# Fitting a helical minibinder to a putative pre-16S rRNA nuclease

How does a small helical protein grip a surface where greasy side chains lie among charged ones? Covering leucine and tryptophan is generally favorable, but burying a polar group without a partner has a cost. That is the problem posed by this site on a putative pre-16S rRNA nuclease from Bacillota.

Target sequence: MFKPVLGLDLGLNTLGIAVSRSGHLVTGLANLHFPRGQFASAYTAVVKLAEKEMVGTIVLGRPCYPSGDPTEMTFVAEEFAKVLRTQLDRAGLNRVEIQLQDEQGSTLEAAANLHELGLNAKKQKPMIDRAAAEVILTRWLGDHGYDIWR

Starting binder, 81 residues: SQSDRLLAKAKKFNRKGKFAKAKRALKYAFNALVAQGRADYFFSQLDKILEKAKEEGNEKAHEAQKIYKEIFPLEYRLLIQ

The two are predicted to dock like this:
Amino acid sequence: MFKPVLGLDLGLNTLGIAVSRSGHLVTGLANLHFPRGQFASAYTAVVKLAEKEMVGTIVLGRPCYPSGDPTEMTFVAEEFAKVLRTQLDRAGLNRVEIQLQDEQGSTLEAAANLHELGLNAKKQKPMIDRAAAEVILTRWLGDHGYDIWR
Amino acid sequence: SQSDRLLAKAKKFNRKGKFAKAKRALKYAFNALVAQGRADYFFSQLDKILEKAKEEGNEKAHEAQKIYKEIFPLEYRLLIQ
């Protein structure tokens, strides 16, 4: 009885979103844009998607230095998770879990994956952002024992 | 089109035994075509890829792609719920 999972790649101006509906395949859904640090539309979009997709878990990328030490973005992601928790609860989605996932090298991996498919460089940035969310979610699913397609 | 190029790459990777790359190409083709309302086209092309592998006697490619006939219809059904 698999419950869908959302994967999130948060930047200061963007949010990459991916979903797995079956635990076998990860699909990029969106790449949202917003003014730097103004996450109101991102919270709204995630809550709507969590409801629409009947999500059990939201996986948020946790950026860190290679050492594991926190960066400024680590704290931004952790705060985003706290506010998202409040927004989910207000929407009646109390059972939706939020988990953080290490995202070291996820953007580089996403770019390499797209390049290998010959997907064009001129539109690569929005495609990379969605693909980074896919990598984050794929890693989480693999770490949790799902038969995920890489 | 981009989706047609992805389908061609999936066929090529499948023939070369690069199944992880074939899966990824198919995933991106599926997403693009479903977003365009062309899921039927995706499934017809997937059928052709599987038939070609079987026709060529490439059992590893055929077996590697066979699970897609289970997974992509499931994914589509879950999408349109």

All structures and outcomes here are computed predictions, not laboratory measurements. Each variant is compared with the parent sequence, the best design so far, and mutations are always in the binder.

## K23L+E75L

Problem: What happens when leucines replace charges in helices 2 and 4?

Solution: K23L+E75L is predicted to weaken binding sharply, leaving no reliable pose. In the parent sequence, K23 rests against target W149, while E75 hydrogen-bonds to target S22 and touches L25. Leucine cannot make that bond, but either mutation could be responsible.

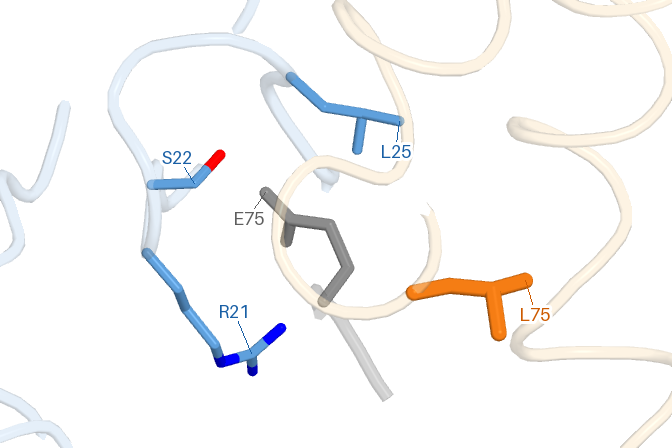
E75L overlaid on the parent pose near target R21, S22 and L25, with the old side chain gray, the new one orange and the target blue. These views use one predicted model apiece and draw its polar contacts as dashes; a bond that most other predictions lack is treated as absent in the text.

## F13Y+K21M

Problem: How does F13Y+K21M, spanning helices 1 and 2, fare?

Solution: The modelled interaction gets weaker. Position 13 only grazes the target either way. M21 touches target E116 and L117 but gives up lysine's salt bridge to E116, and binder K27 and Y28 lose their polar links to target E134. The added packing apparently fails to compensate.

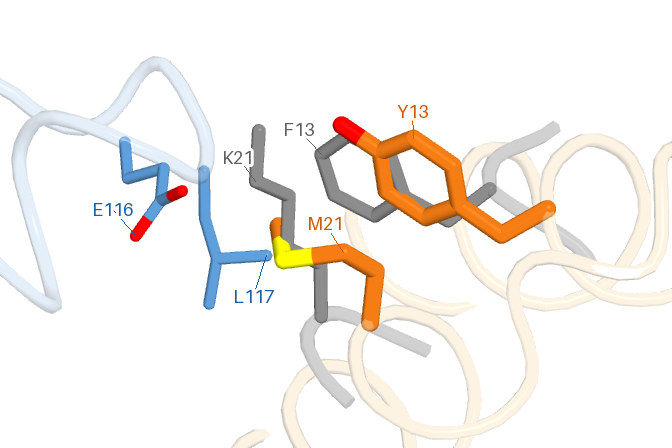
K21M and F13Y beside target E116 and L117.

## Y68Q+L79M

Problem: What does Y68Q+L79M do in helix 4?

Solution: The pair is predicted to strengthen binding and joins the parent sequence. Q68 drops tyrosine's contact with target W149, while M79 lies against target R21 as leucine did. These contacts don't explain the gain, and neither mutation can take sole credit.

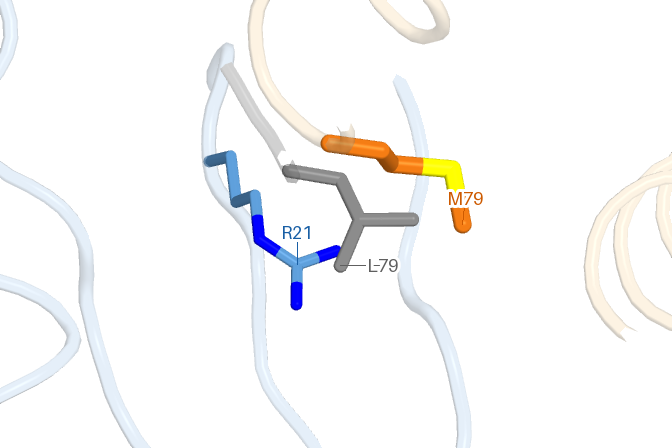
L79M beside target R21.

## F72Y+L78Y

Problem: Does helix 4 benefit from two new tyrosines?

Solution: F72Y+L78Y weakens predicted binding. Y72 keeps phenylalanine's contacts with target L25 and W149, while Y78 keeps target R21 but loses S22. Despite new contacts elsewhere, the binder's polar links to target E134 vanish and K27 approaches the like-charged target R130, which may contribute.

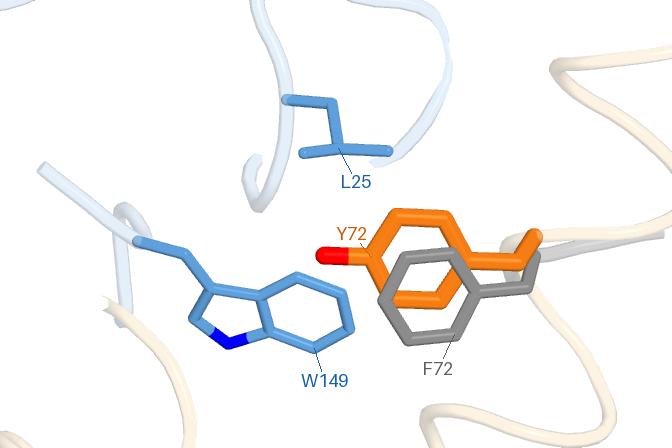
F72Y near target L25 and W149, with the old binder overlaid on the new pose.

## R24L+E75R

Problem: What follows from removing one charge and reversing another with R24L+E75R?

Solution: The modelled interaction becomes far weaker, with no dependable pose. Binder R24 had touched target N113 and L117, paired with E116 and hydrogen-bonded to the R150 backbone. Leucine can do neither polar job, though replacing E75 may also matter.

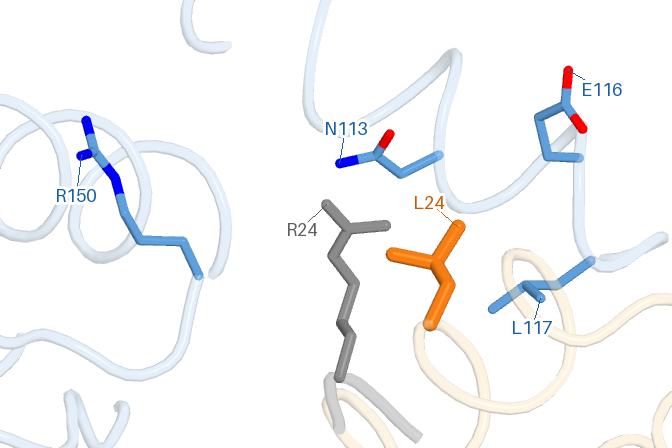
R24L with target N113, E116, L117 and R150.

## E75D

Problem: Can a shorter acid serve at position 75 in helix 4?

Solution: E75D is predicted to weaken binding. Aspartate still touches target L25 but loses the hydrogen bond to S22, probably because it keeps the charge without the reach.

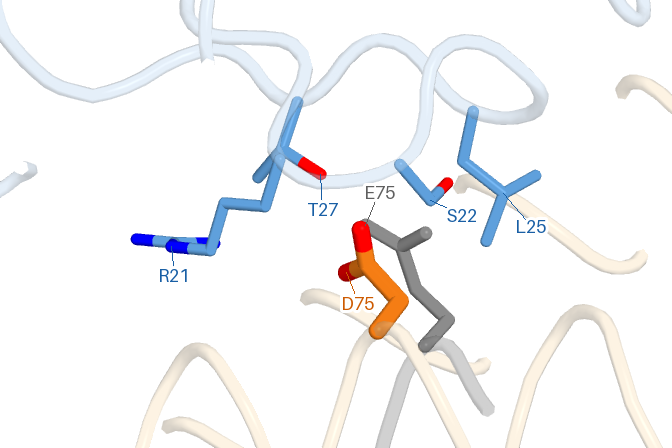
E75D with target R21, S22, L25 and T27.

## I67L+F72G

Problem: How does helix 4 respond to I67L+F72G?

Solution: Predicted binding weakens greatly and the pose shifts. I67 had touched target W149, and F72 both L25 and W149; neither replacement holds a steady contact. Glycine removes the ring and tends to destabilize helices, making it the likelier, though unproven, cause.

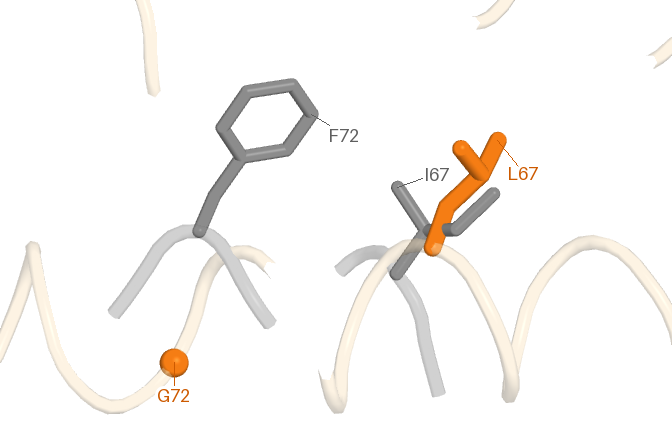
F72G and I67L, with the old binder overlaid on the new pose and no target residue close enough to draw.

## K66T

Problem: What does threonine do in place of K66 in helix 4?

Solution: With K66T, the modelled interaction gets weaker. The salt bridge to target D147 disappears, suggesting that lysine's length and charge are useful. Binder Q68 also takes over from I67 against target W149.

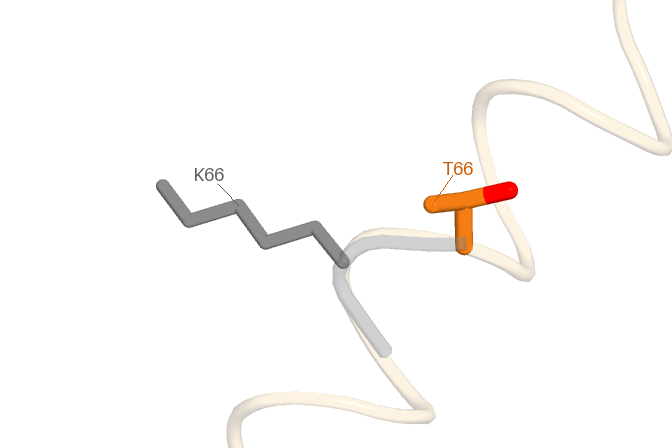
K66T, with the old binder overlaid on the new pose and no target residue within drawing range.

## Q2M+E75I

Problem: What comes of nonpolar substitutions in helices 1 and 4?

Solution: Q2M+E75I leaves predicted binding about the same and is not carried forward. M2 touches target L119 as glutamine did. I75 trades target S22 and L25 for W149, which binder K27 now also touches. The S22 hydrogen bond thus seems dispensable when other contacts rearrange.

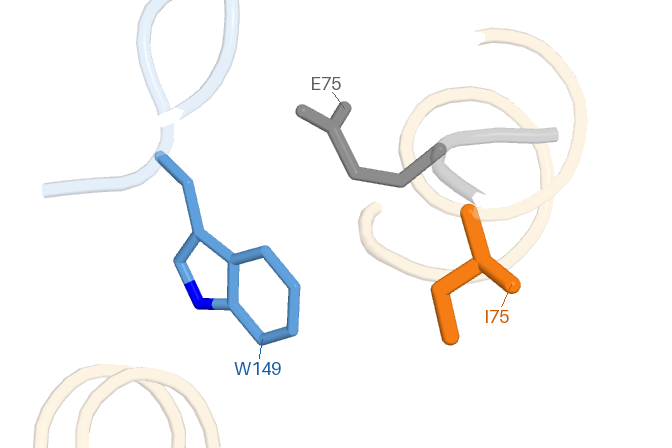
E75I near target W149, with the old binder overlaid on the new pose.

## M79E

Problem: How does an acid fare at position 79 in helix 4?

Solution: M79E is predicted to weaken binding substantially. Where methionine simply lay against target R21, glutamate adds hydrogen bonds to its backbone and to S22, and touches L25. But the pose shifts, and binder K27 and Y28 lose their links to target E134. The local gains seem to cost the wider fit.

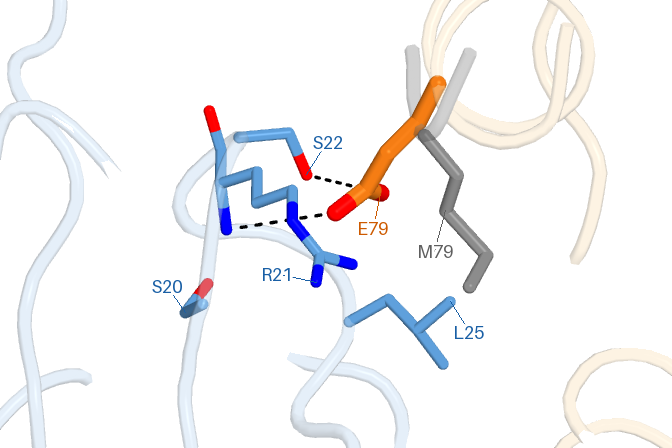
M79E near target S20, R21, S22 and L25, with the old binder overlaid on the new pose.

## L74I

Problem: Does swapping leucine for its isomer matter in helix 4?

Solution: L74I makes the modelled interaction weaker. Leucine's faint contact with target S22 and H24 goes, as does binder I67's contact with target W149. Isoleucine branches closer to the backbone, which may disturb how the helix sits.

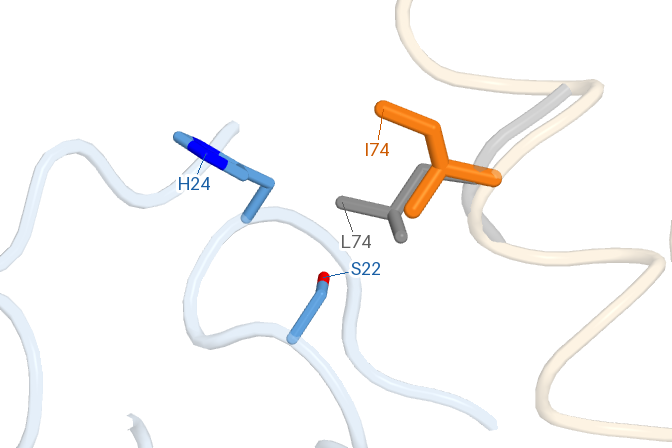
L74I near target S22 and H24.

## K27G+N31P

Problem: What do glycine and proline do in helix 2?

Solution: K27G+N31P greatly weakens predicted binding and moves the pose. G27 loses lysine's contact with target L25 and its salt bridge to E134. P31 gives up asparagine's hydrogen bond and packing with target T27, merely brushing G28. Both replacements may also destabilize the helix.

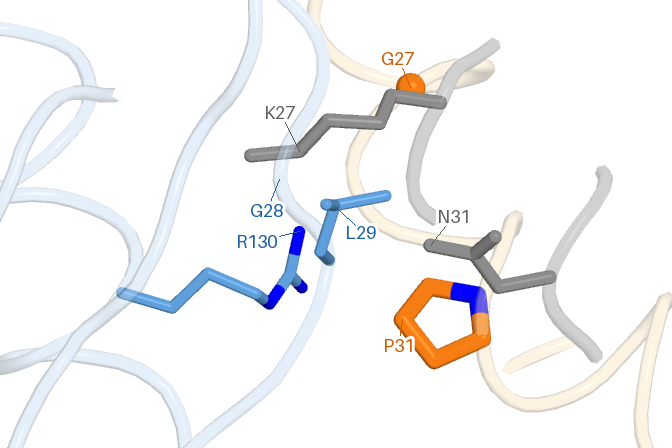
K27G and N31P near target G28, L29 and R130, with the old binder overlaid on the new pose.

## N31F+F72Y

Problem: How does N31F+F72Y, across helices 2 and 4, compare?

Solution: The modelled interaction is much weaker, and no trustworthy pose emerges. F72 had covered target L25 and W149, contacts that tyrosine kept in an earlier variant. Suspicion therefore leans toward F31, which is bulky and cannot hydrogen-bond to target T27 as asparagine did.

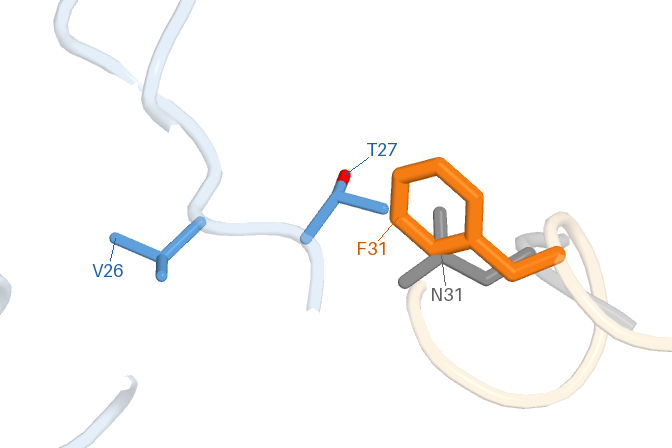
N31F overlaid on the parent pose near target V26 and T27.

## I67T

Problem: Does a smaller, polar residue suit position 67 in helix 4?

Solution: I67T is predicted to weaken binding. Isoleucine sat against target W149, whereas threonine hardly reaches it. Binder Q68 moves in, but its polar side chain is presumably a poorer partner for the ring.

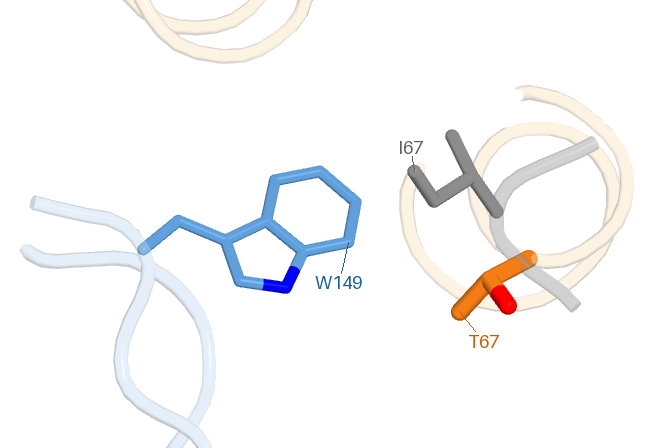
I67T beside target W149.

## A20V

Problem: What does a larger nonpolar residue do at position 20 in helix 2?

Solution: The modelled interaction gets stronger, and A20V joins the parent sequence. Alanine had no steady target contact, while valine just reaches target R150. It may fill a little space there, though so light a touch is an incomplete explanation.

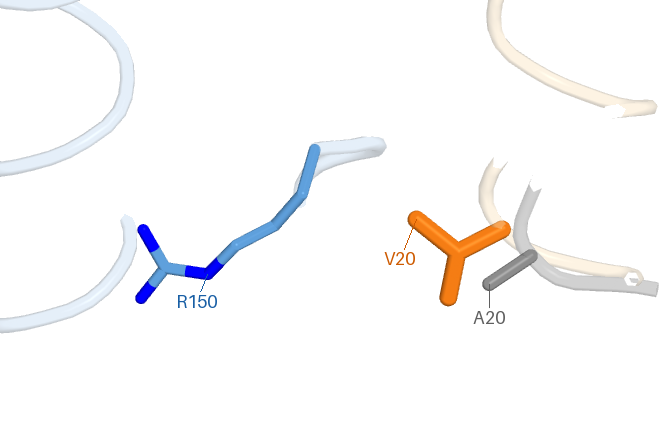
A20V near target R150.

## N31M+E75D

Problem: What happens when N31M in helix 2 accompanies E75D?

Solution: Predicted binding weakens severely, with no credible pose. N31 had rested against target T27, and E75 against L25 while hydrogen-bonding to S22. E75D alone cost less in an earlier parent sequence, suggesting that methionine adds to the damage.

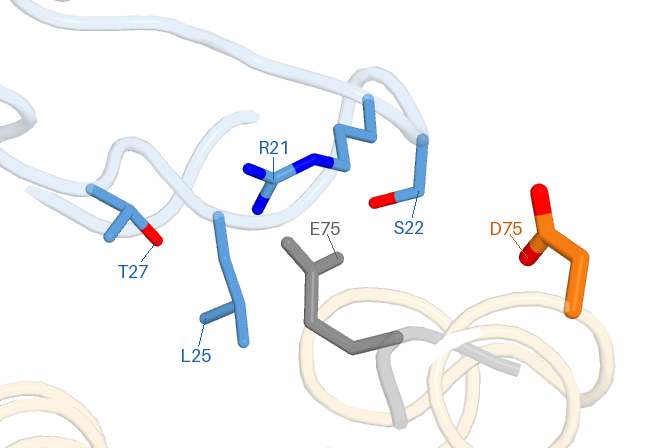
E75D overlaid on the parent pose near target R21, S22, L25 and T27.

## What this target wants

The best design carries A20V+Y68Q+L79M. Its interface is confidently modelled, and it is predicted to bind far more strongly than the start.

Final sequence: SQSDRLLAKAKKFNRKGKFVKAKRALKYAFNALVAQGRADYFFSQLDKILEKAKEEGNEKAHEAQKIQKEIFPLEYRLMIQ

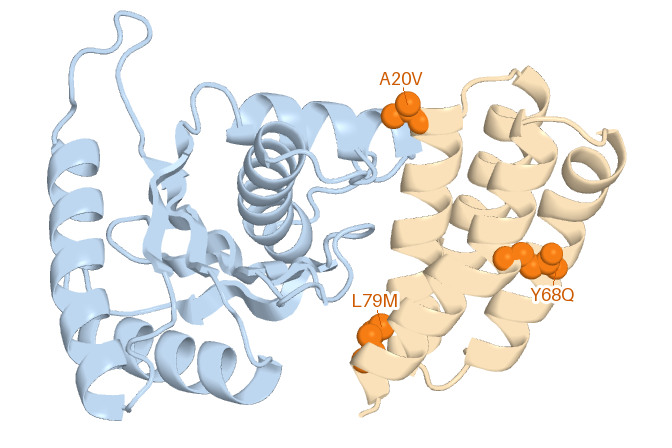
The final complex, with the target pale blue, the binder pale orange and side chains that differ from the start as orange spheres.

The predictions favor nonpolar cover for target L25 and W149, supplied by binder I67, I71 and F72 in helix 4. Nearby, they favor leucine at 74, glutamate over aspartate at 75, and uncharged L78 and M79 against target R21. Lysine is preferred to threonine at 66.

In helix 2, the favored side chains combine packing with polar bonds. Binder K21 pairs with target E116, and R24 lies on target L117 while bonding to the R150 backbone. Binder K27 and Y28 both engage target E134, with Y28 also covering L114, L117 and M127. Valine suits position 20, and asparagine is the safest choice at 31, as every variant replacing it fares much worse, albeit with a second mutation. From helix 1, Q2, L6 and K9 cover target L117 and L119.

The predictions argue against glycine or proline at these helical contacts, threonine at 67, glutamate at 79, and extra local contacts that come at the expense of the wider fit.